# Mutating a minibinder against a DinB-like protein

The starting design is a 70-residue minibinder that lays its β-strands against a largely helical site on a DinB-like domain-containing protein from Chloroflexota. Every structure and binding outcome here is computed, not measured.

Starting design: SNITTYESDGFTLVYDADTDSFRAFKNGEFLFDVDDPSSGAQVRRIDDDDGVTFILFFELEDELKRVVFR

Target: MNVADFVIQALTTVRISVAMTLDGLSPEQLTHRPGPESNPVGWLIWHMARMQDRGISAITGEEQLWISGGWHGRYHMDADPNDTGMGHDSTQVAAFAPPDADTLLEHYDAVFQSTRGYLSMRGRDDIDRVIGESAVGQRLLAIVNGNMQHIGQAGYVRGLNEGQIWHPR

In silico complex, binder last:
């Protein structure tokens, strides 16, 4: 298996988990925090999309979809390429208000499809290219790792909010 | 064995309760076993007083699909 194909398969699994974890959630449920300092489902999915978008943009040299795709406008947020949620305090997390689950899913899917497009073409022979201090493959590993961590957290938070085990099959 | 067959929107989901496994079909043609790692498919089970609901999430022809079986 080529490394690009492995990353596509890993992120495809995440894509499907995102769809399932968001399914049926109202805007209120997207922002509900099980504890006062917890990251809610909506913020976690947005953070995943933003981190992947910025990470792929750094690899490809293309503008982030947050800006070029107008996604910041769908969220009523500034077109800030550096705002990924990284470093948000509890007040910033509490202020995050995605419009609905469909927007989050469409946004994540757009970033996923852009990522798959790169990996299916340019990315097949690009894994060993060095950008700054790390290879493309190391940057892709960081994207997969971050997505897996945060989708697991989103499912756990949904389970807490609903009072039942979130256990996808 | 304890097999239940569900149908929705041209899709068929075959649930085997003895193995807790799912097989999916479209218009009678086999798509995947949900437990096969290569499928990437996931199923959510909802139990209520009226019975069981399964929601199948998967990719078909690069598109996300969501099918509800009751």
């Amino acid at each position: 298996m080529n490394v690009a194909d492995f990353v596509i398969q890993a992120l495809t699994t995440v894509r499907i988990s995102v769809a399932m974890t968001l399914d049926g959630l109202s805007p209120e449920q997207l922002t509900h925090r099980p504890g006062p300092e917890s990251n809610p489902v909506g913020w976690l999915i947005w953070h995943m999309a933003r981190m992947q978008d910025r990470g792929i943009s750094a690899i490809t040299g293309e503008e982030q979809l947050w800006i070029s795709g107008g996604w910041h406008g769908r969220y009523h947020m500034d077109a800030d390429p550096n705002d990924t949620g990284m470093g948000h305090d509890s007040t910033q997390v509490a202020a995050f208000a995605p419009p609905d689950a469909d927007t989050l899913l469409e946004h994540y899917d757009a970033v996923f499809q852009s990522t798959r497009g790169y990996l299916s073409m340019r990315g097949r022979d690009d894994i060993d290219r060095v950008i700054g201090e790390s290879a493309v493959g190391q940057r892709l590993l960081a994207i997969v790792n971050g997505n897996m961590q945060h989708i697991g957290q989103a499912g756990y938070v949904r389970g807490l909010n609903e009072g039942q085990i979130w256990h996808p099959r | 064995s304890n097999i239940t067959t569900y149908e929705s929107d041209g899709f068929t989901l075959v649930y085997d309760a003895d193995t807790d496994s799912f097989r999916a079909f479209k218009n009678g043609e086999f798509l995947f076993d949900v437990d096969d790692p290569s499928s990437g498919a996931q199923v959510r089970r909802i139990d209520d007083d009226d019975g069981v609901t399964f929601i199948l999430f998967f990719e078909l022809e690069d598109e996300l699909k969501r099918v509800v079986f009751r």

Binder residues Q42, R44, F57 and L64 cover a patch around the target's I16, A19 and M20. Salt bridges surround it: binder E59 and D62 engage the target's R15/R116 pair, binder R66 meets target D23, and binder D20 meets target R169.

## 1. F58E/E59A

In binder strand 6, F58 grazes target I16, while E59 forms salt bridges with target R15 and R116. What does F58E/E59A do?

Prediction: The mutant is less likely to bind than the starting design, which remains the current lead. Both new residues only skim the target, and binder V43 loses its backbone hydrogen bond to target R169. The missing salt bridges are a plausible cause, though F58E may contribute.

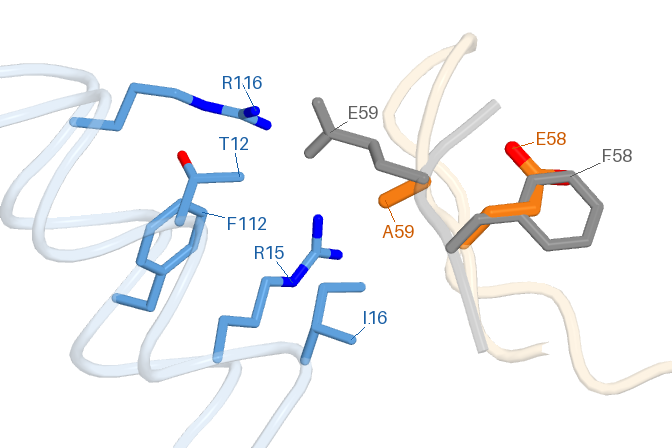
F58E/E59A near target R15, I16 and R116, with old side chains gray, new ones orange and target residues blue. These views use one predicted model apiece and draw its polar contacts as dashes; the text counts only contacts that most of the models share.

## 2. D20H/F57L

Binder D20, in strand 3, pairs with target R169, and F57, in strand 6, rests on target A19, M20 and D23. How does D20H/F57L fare?

Prediction: Binding is less likely, by the model. H20 offers a backbone hydrogen bond in place of the salt bridge, L57 no longer reaches target D23, and binder Q42 loses part of its contact. Either the lost charge or the smaller hydrophobic side chain could be responsible.

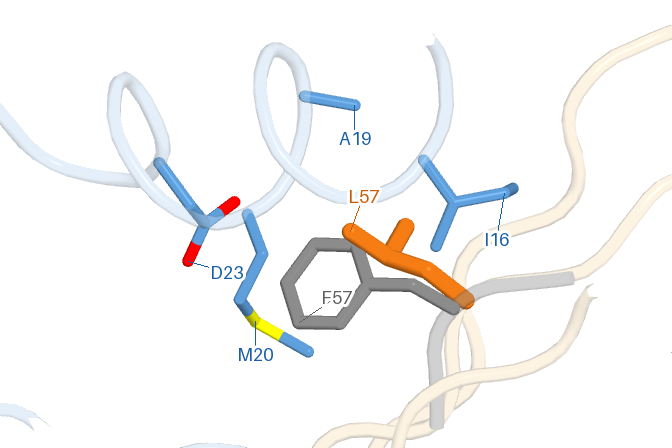
F57L beside target A19, M20 and D23.

## 3. F22Y

F22, in binder strand 3, has no consistent contact with the target. What follows when F22Y adds a hydroxyl?

Prediction: The mutant is about as likely to bind, and is not kept. Y22 leans on target R169, while binder Q42 loses a hydrogen bond to the backbone of target T13, perhaps an even trade.

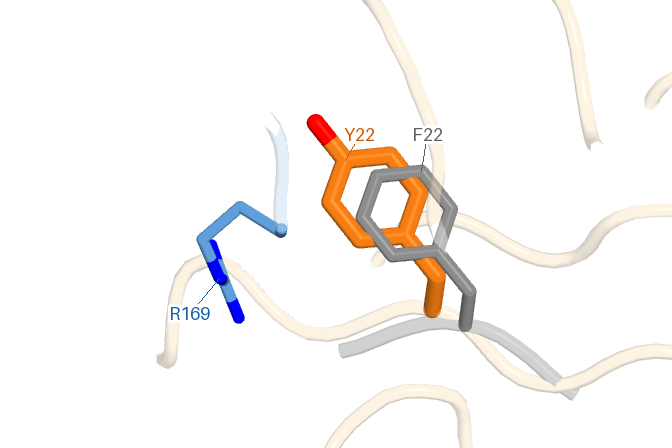
F22Y beside target R169.

## 4. D20R/R44Q

Binder D20 has its salt bridge to target R169. R44, in strand 5, lies against target M20 and W166, near the like-charged target R158. What is the effect of D20R/R44Q?

Prediction: The model finds binding far less likely and cannot place the mutant reliably. Putting a positive charge opposite target R169 may be harmful, but that cannot be separated from the loss of binder R44.

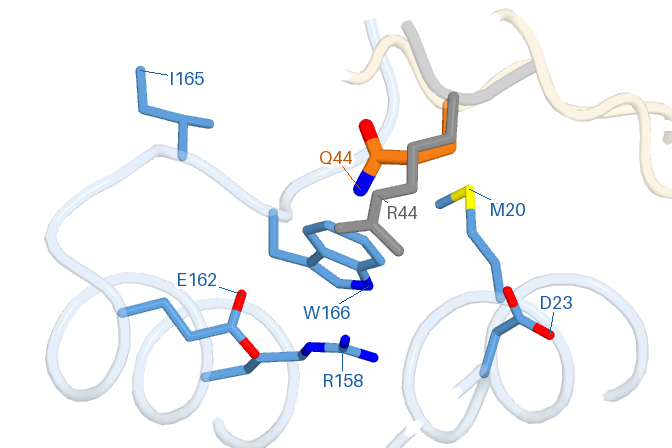
R44Q among target M20, R158 and W166.

## 5. Y6L/G40P

Y6, in binder strand 1, makes no lasting target contact, and G40, in a loop, just brushes target I16. Where does Y6L/G40P leave the design?

Prediction: It is more likely to bind, by the model, and becomes the current lead. P40 settles against target T12, and binder E59 gains packing with target T12 and R15. Proline may stiffen the loop while adding nonpolar surface. L6 still has no steady contact, but an effect through the binder's fold cannot be excluded.

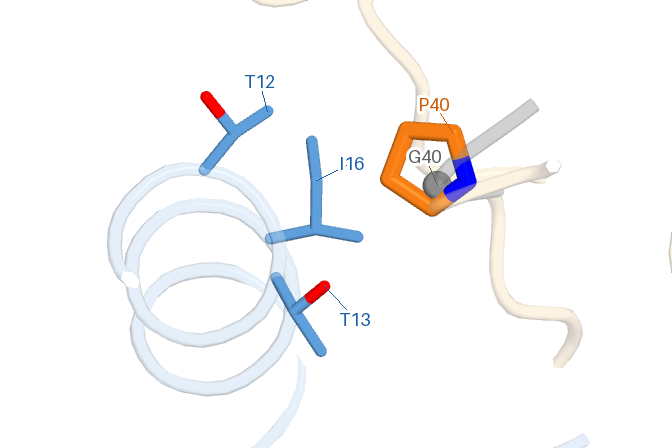
G40P beside target T12, T13 and I16.

## 6. F22Y

In the current lead, which carries Y6L/G40P, binder F22 rests against target R169. How does F22Y behave in this setting?

Prediction: The modelled likelihood of binding is essentially unchanged, so F22 stays. Y22 only grazes target R169. The hydroxyl seems to offer no net benefit in either background.

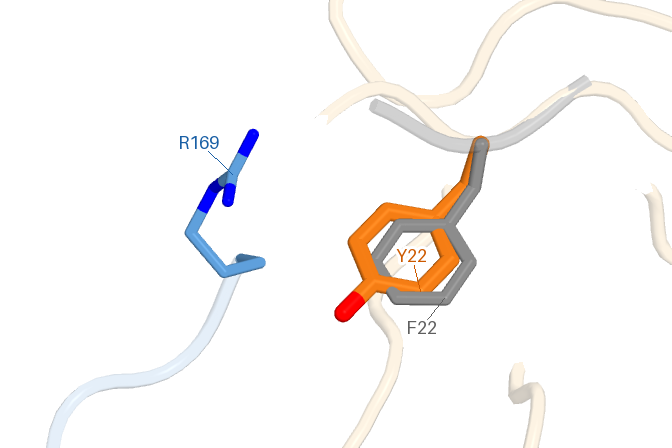
F22Y shown with target R169.

## 7. R66Y

R66, in binder strand 7, lies against target D23 and forms a salt bridge with it. What happens with R66Y?

Prediction: This mutant is far less likely to bind, and the model settles on no dependable arrangement. Neutral tyrosine cannot replace the salt bridge, which suggests that the charge pair helps position the binder.

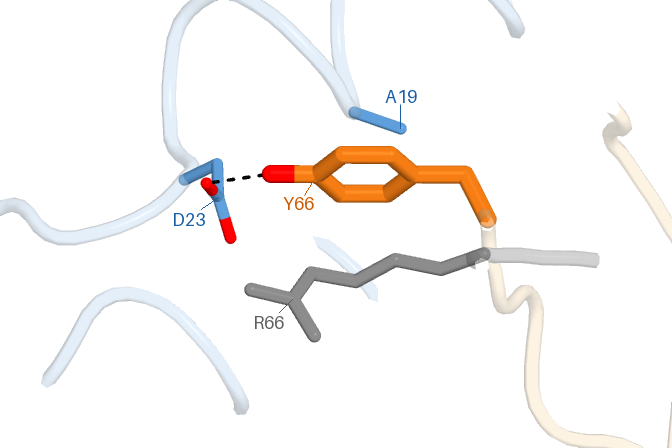
R66Y near target A19 and D23.

## 8. A41L

A41, in binder strand 5, makes glancing contact with target I16 and R169. What comes of enlarging it with A41L?

Prediction: By the model, the mutation makes binding less likely. L41 still only brushes target I16. Binder R44 gains a salt bridge to target D23, but binder D20 loses its bridge to target R169, and binder P40 leaves target T12. The extra bulk may shift the binder without adding useful packing.

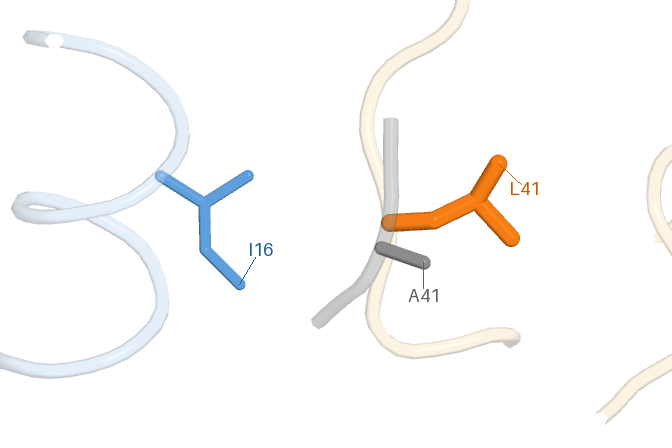
A41L beside target I16.

## 9. R44I

Binder R44 covers target M20 and W166, with its positive charge close to target R158. How does the nonpolar substitution R44I compare?

Prediction: Binding becomes far less likely in the model. I44 keeps both packing partners and removes the like-charge pairing, but binder Q42 loses its hydrogen bond to target S17 and its packing with target S17 and R169. Arginine may support its neighbor's placement, though the contacts do not fully explain so large a drop.

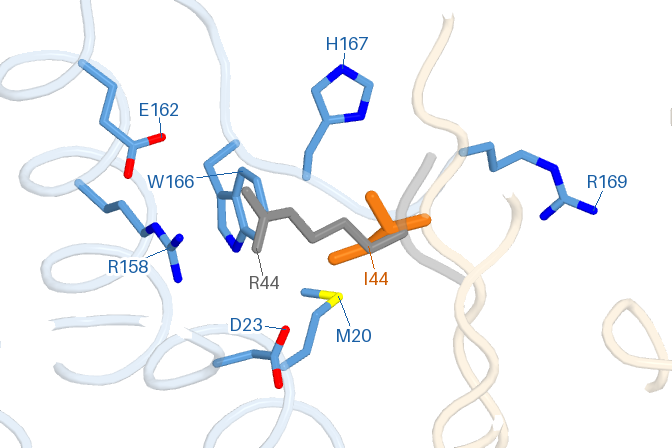
R44I among target M20, R158 and W166.

## 10. Q42E/R66D

Q42, in binder strand 5, touches target I16, S17, M20 and R169 and hydrogen-bonds to that serine. Binder R66 pairs with target D23. What does Q42E/R66D do?

Prediction: The mutant is much less likely to bind, and its modelled position is uncertain. D66 would probably repel target D23, and E42 would bring a charge onto a partly nonpolar patch. Either could account for the result.

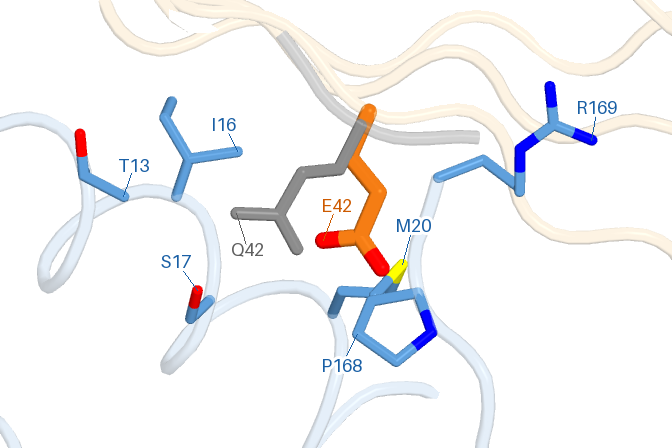
Q42E, overlaid on the earlier design's pose, near target I16, S17, M20 and R169.

## 11. D20G/E59F

Binder D20 holds target R169 through a salt bridge and a backbone hydrogen bond. Binder E59 lies along target T12 and R15 and bridges to target R15 and R116. How does D20G/E59F fare?

Prediction: The model makes this mutant far less likely to bind and yields no trustworthy complex. Removing acidic partners from two parts of the interface is the likely reason, although each mutation's share is unknown.

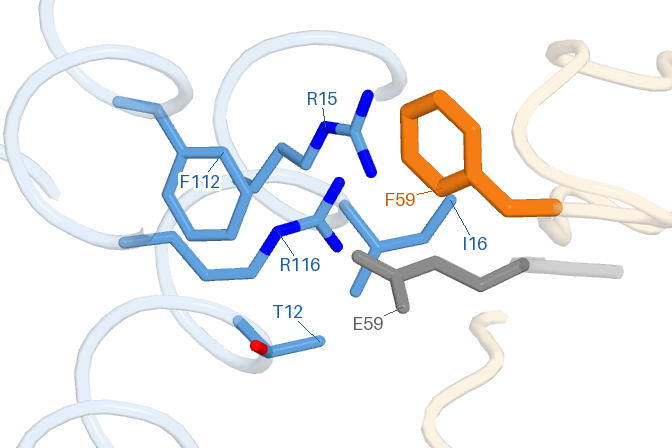
E59F near target T12, R15 and R116.

## 12. V43N/E63G

V43, in binder strand 5, shares a backbone-to-backbone hydrogen bond with target R169, and E63, in strand 7, skims target R15. What results from V43N/E63G?

Prediction: Binding is far less likely, by the model, with no clear placement on the target. Neither old side chain makes much contact, so the cause may be structural: asparagine and glycine both tend to favor β-strands less than the residues they replace.

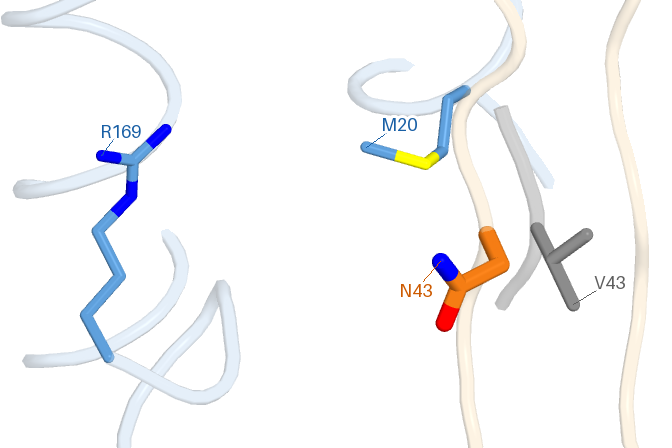
V43N beside target M20 and R169.

## 13. F57W

The ring of binder F57 sits over target A19, M20 and D23. What changes with F57W?

Prediction: The model rates the mutant more likely to bind, making Y6L/G40P/F57W the current lead. W57 keeps those partners and also reaches target L105. Binder I55 now meets target M20 and D23, and binder Q42 meets target P168, while binder R66 loses its packing against target D23 but keeps the salt bridge. The larger ring probably covers this mostly hydrophobic patch more fully.

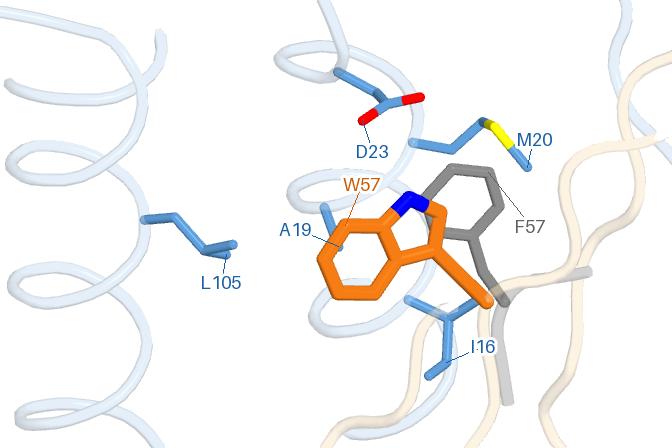
F57W among target A19, M20, D23 and L105.

## 14. L64I

In the current lead, L64 of binder strand 7 nestles against target R15, L105 and D109. What does swapping it for its isomer, L64I, do?

Prediction: It leaves the design far less likely to bind, by the model. I64 touches target R15, I16 and A19 instead, and binder R44 and I55 both lose their packing with target M20. Branching closer to the backbone may alter how the whole sheet sits.

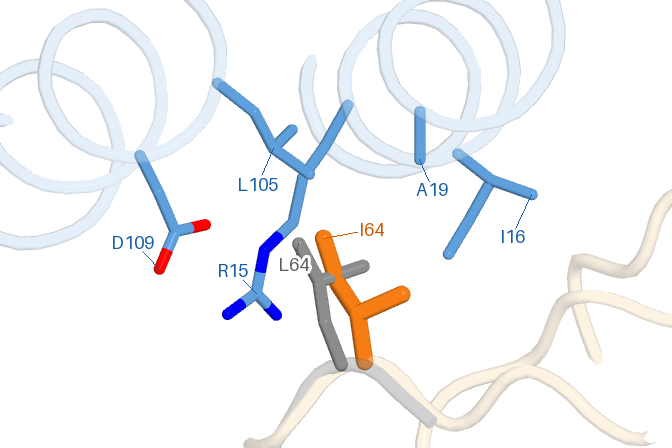
L64I with target R15, I16, A19, L105 and D109.

## 15. R44W/F58Y

Binder R44 still lies on target M20 and W166, near target R158, and binder F58 lightly touches target I16. How does R44W/F58Y compare?

Prediction: The mutant is much less likely to bind, and the model gives it no reliable orientation. Tryptophan may fit poorly where flexible arginine sat, consistent with the other mutants at position 44, but F58Y could share the responsibility.

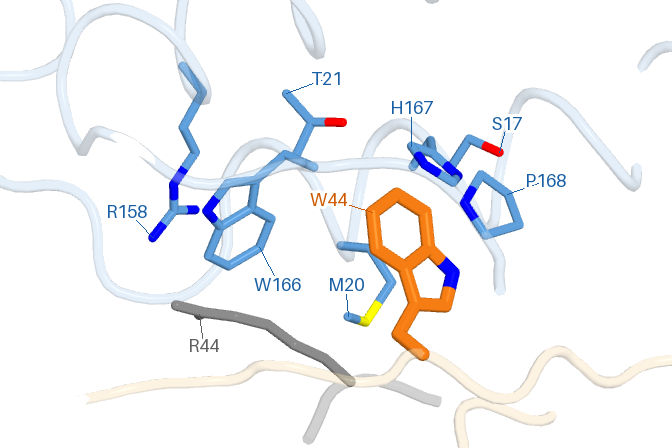
R44W among target M20, R158 and W166.

## 16. V43W

Binder V43 hydrogen-bonds to target R169 through the two backbones. What is the effect of V43W?

Prediction: By the model, binding is far less likely. W43 keeps the hydrogen bond and adds packing against target R169, while binder F22 loses its own packing there. These contacts do not explain the size of the drop.

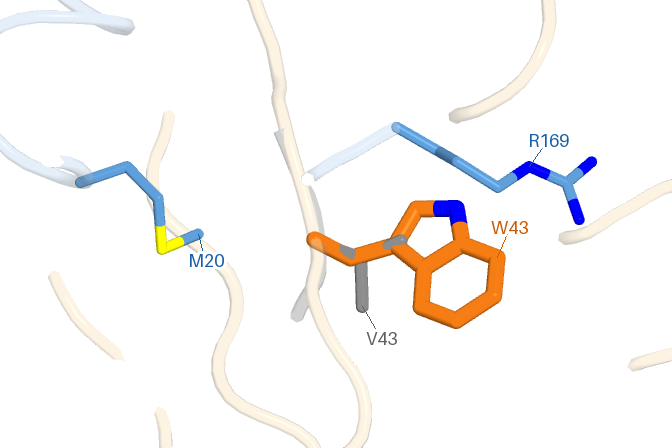
V43W beside target M20 and R169.

## 17. E59F

Binder E59 rests along target T12 and R15 and pairs with the charges of target R15 and R116. What happens with E59F alone?

Prediction: This mutant is far less likely to bind in the model. F59 lies against target R15 and I16 but cannot form salt bridges, and binder R44 and I55 lose their packing with target M20. Aromatic contact appears to be a poor substitute for a negative charge here.

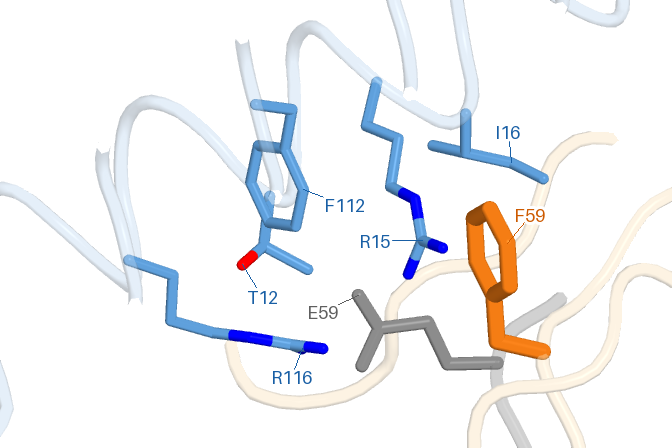
E59F with target T12, R15, I16 and R116.

## What this target wants from a binder

The best design carries Y6L/G40P/F57W. By the model, it is far more likely to bind than the start, and its interface is predicted with confidence.

Final design: SNITTLESDGFTLVYDADTDSFRAFKNGEFLFDVDDPSSPAQVRRIDDDDGVTFILWFELEDELKRVVFR

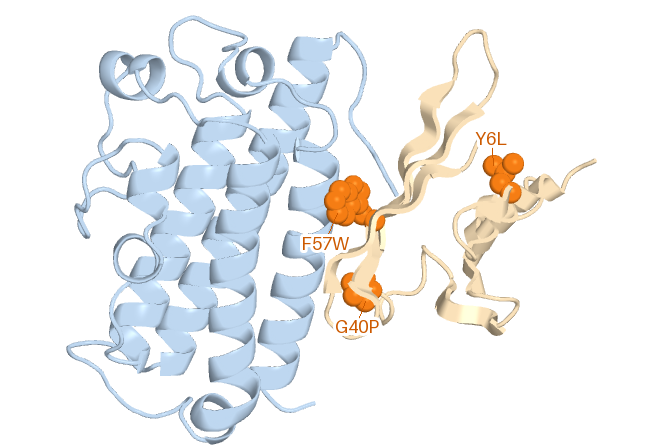
The final complex, with the target pale blue, the binder pale orange and the side chains changed by Y6L/G40P/F57W as orange spheres.

The predictions favor close-fitting hydrophobic cover over target A19, M20 and L105, supplied by the binder's large aromatic W57 together with I55 and L64. They also favor binder P40 against target T12, although its benefit appears only in combination with Y6L.

Around that center, they favor complementary charges: acidic binder E59 and D62 at the target's R15/R116 pair, D20 and D35 at target R169, and basic R66 at target D23. Single mutations support this most directly for E59 and R66. Binder strand 5 does best with small A41, polar Q42 hydrogen-bonding to target S17, V43 pairing its backbone with target R169, and long, flexible R44 across target M20 and W166.

The predictions argue against removing or reversing those charges, adding bulk at binder positions 41 and 43, exchanging leucine for isoleucine at 64, and replacing R44 merely because a like charge lies nearby.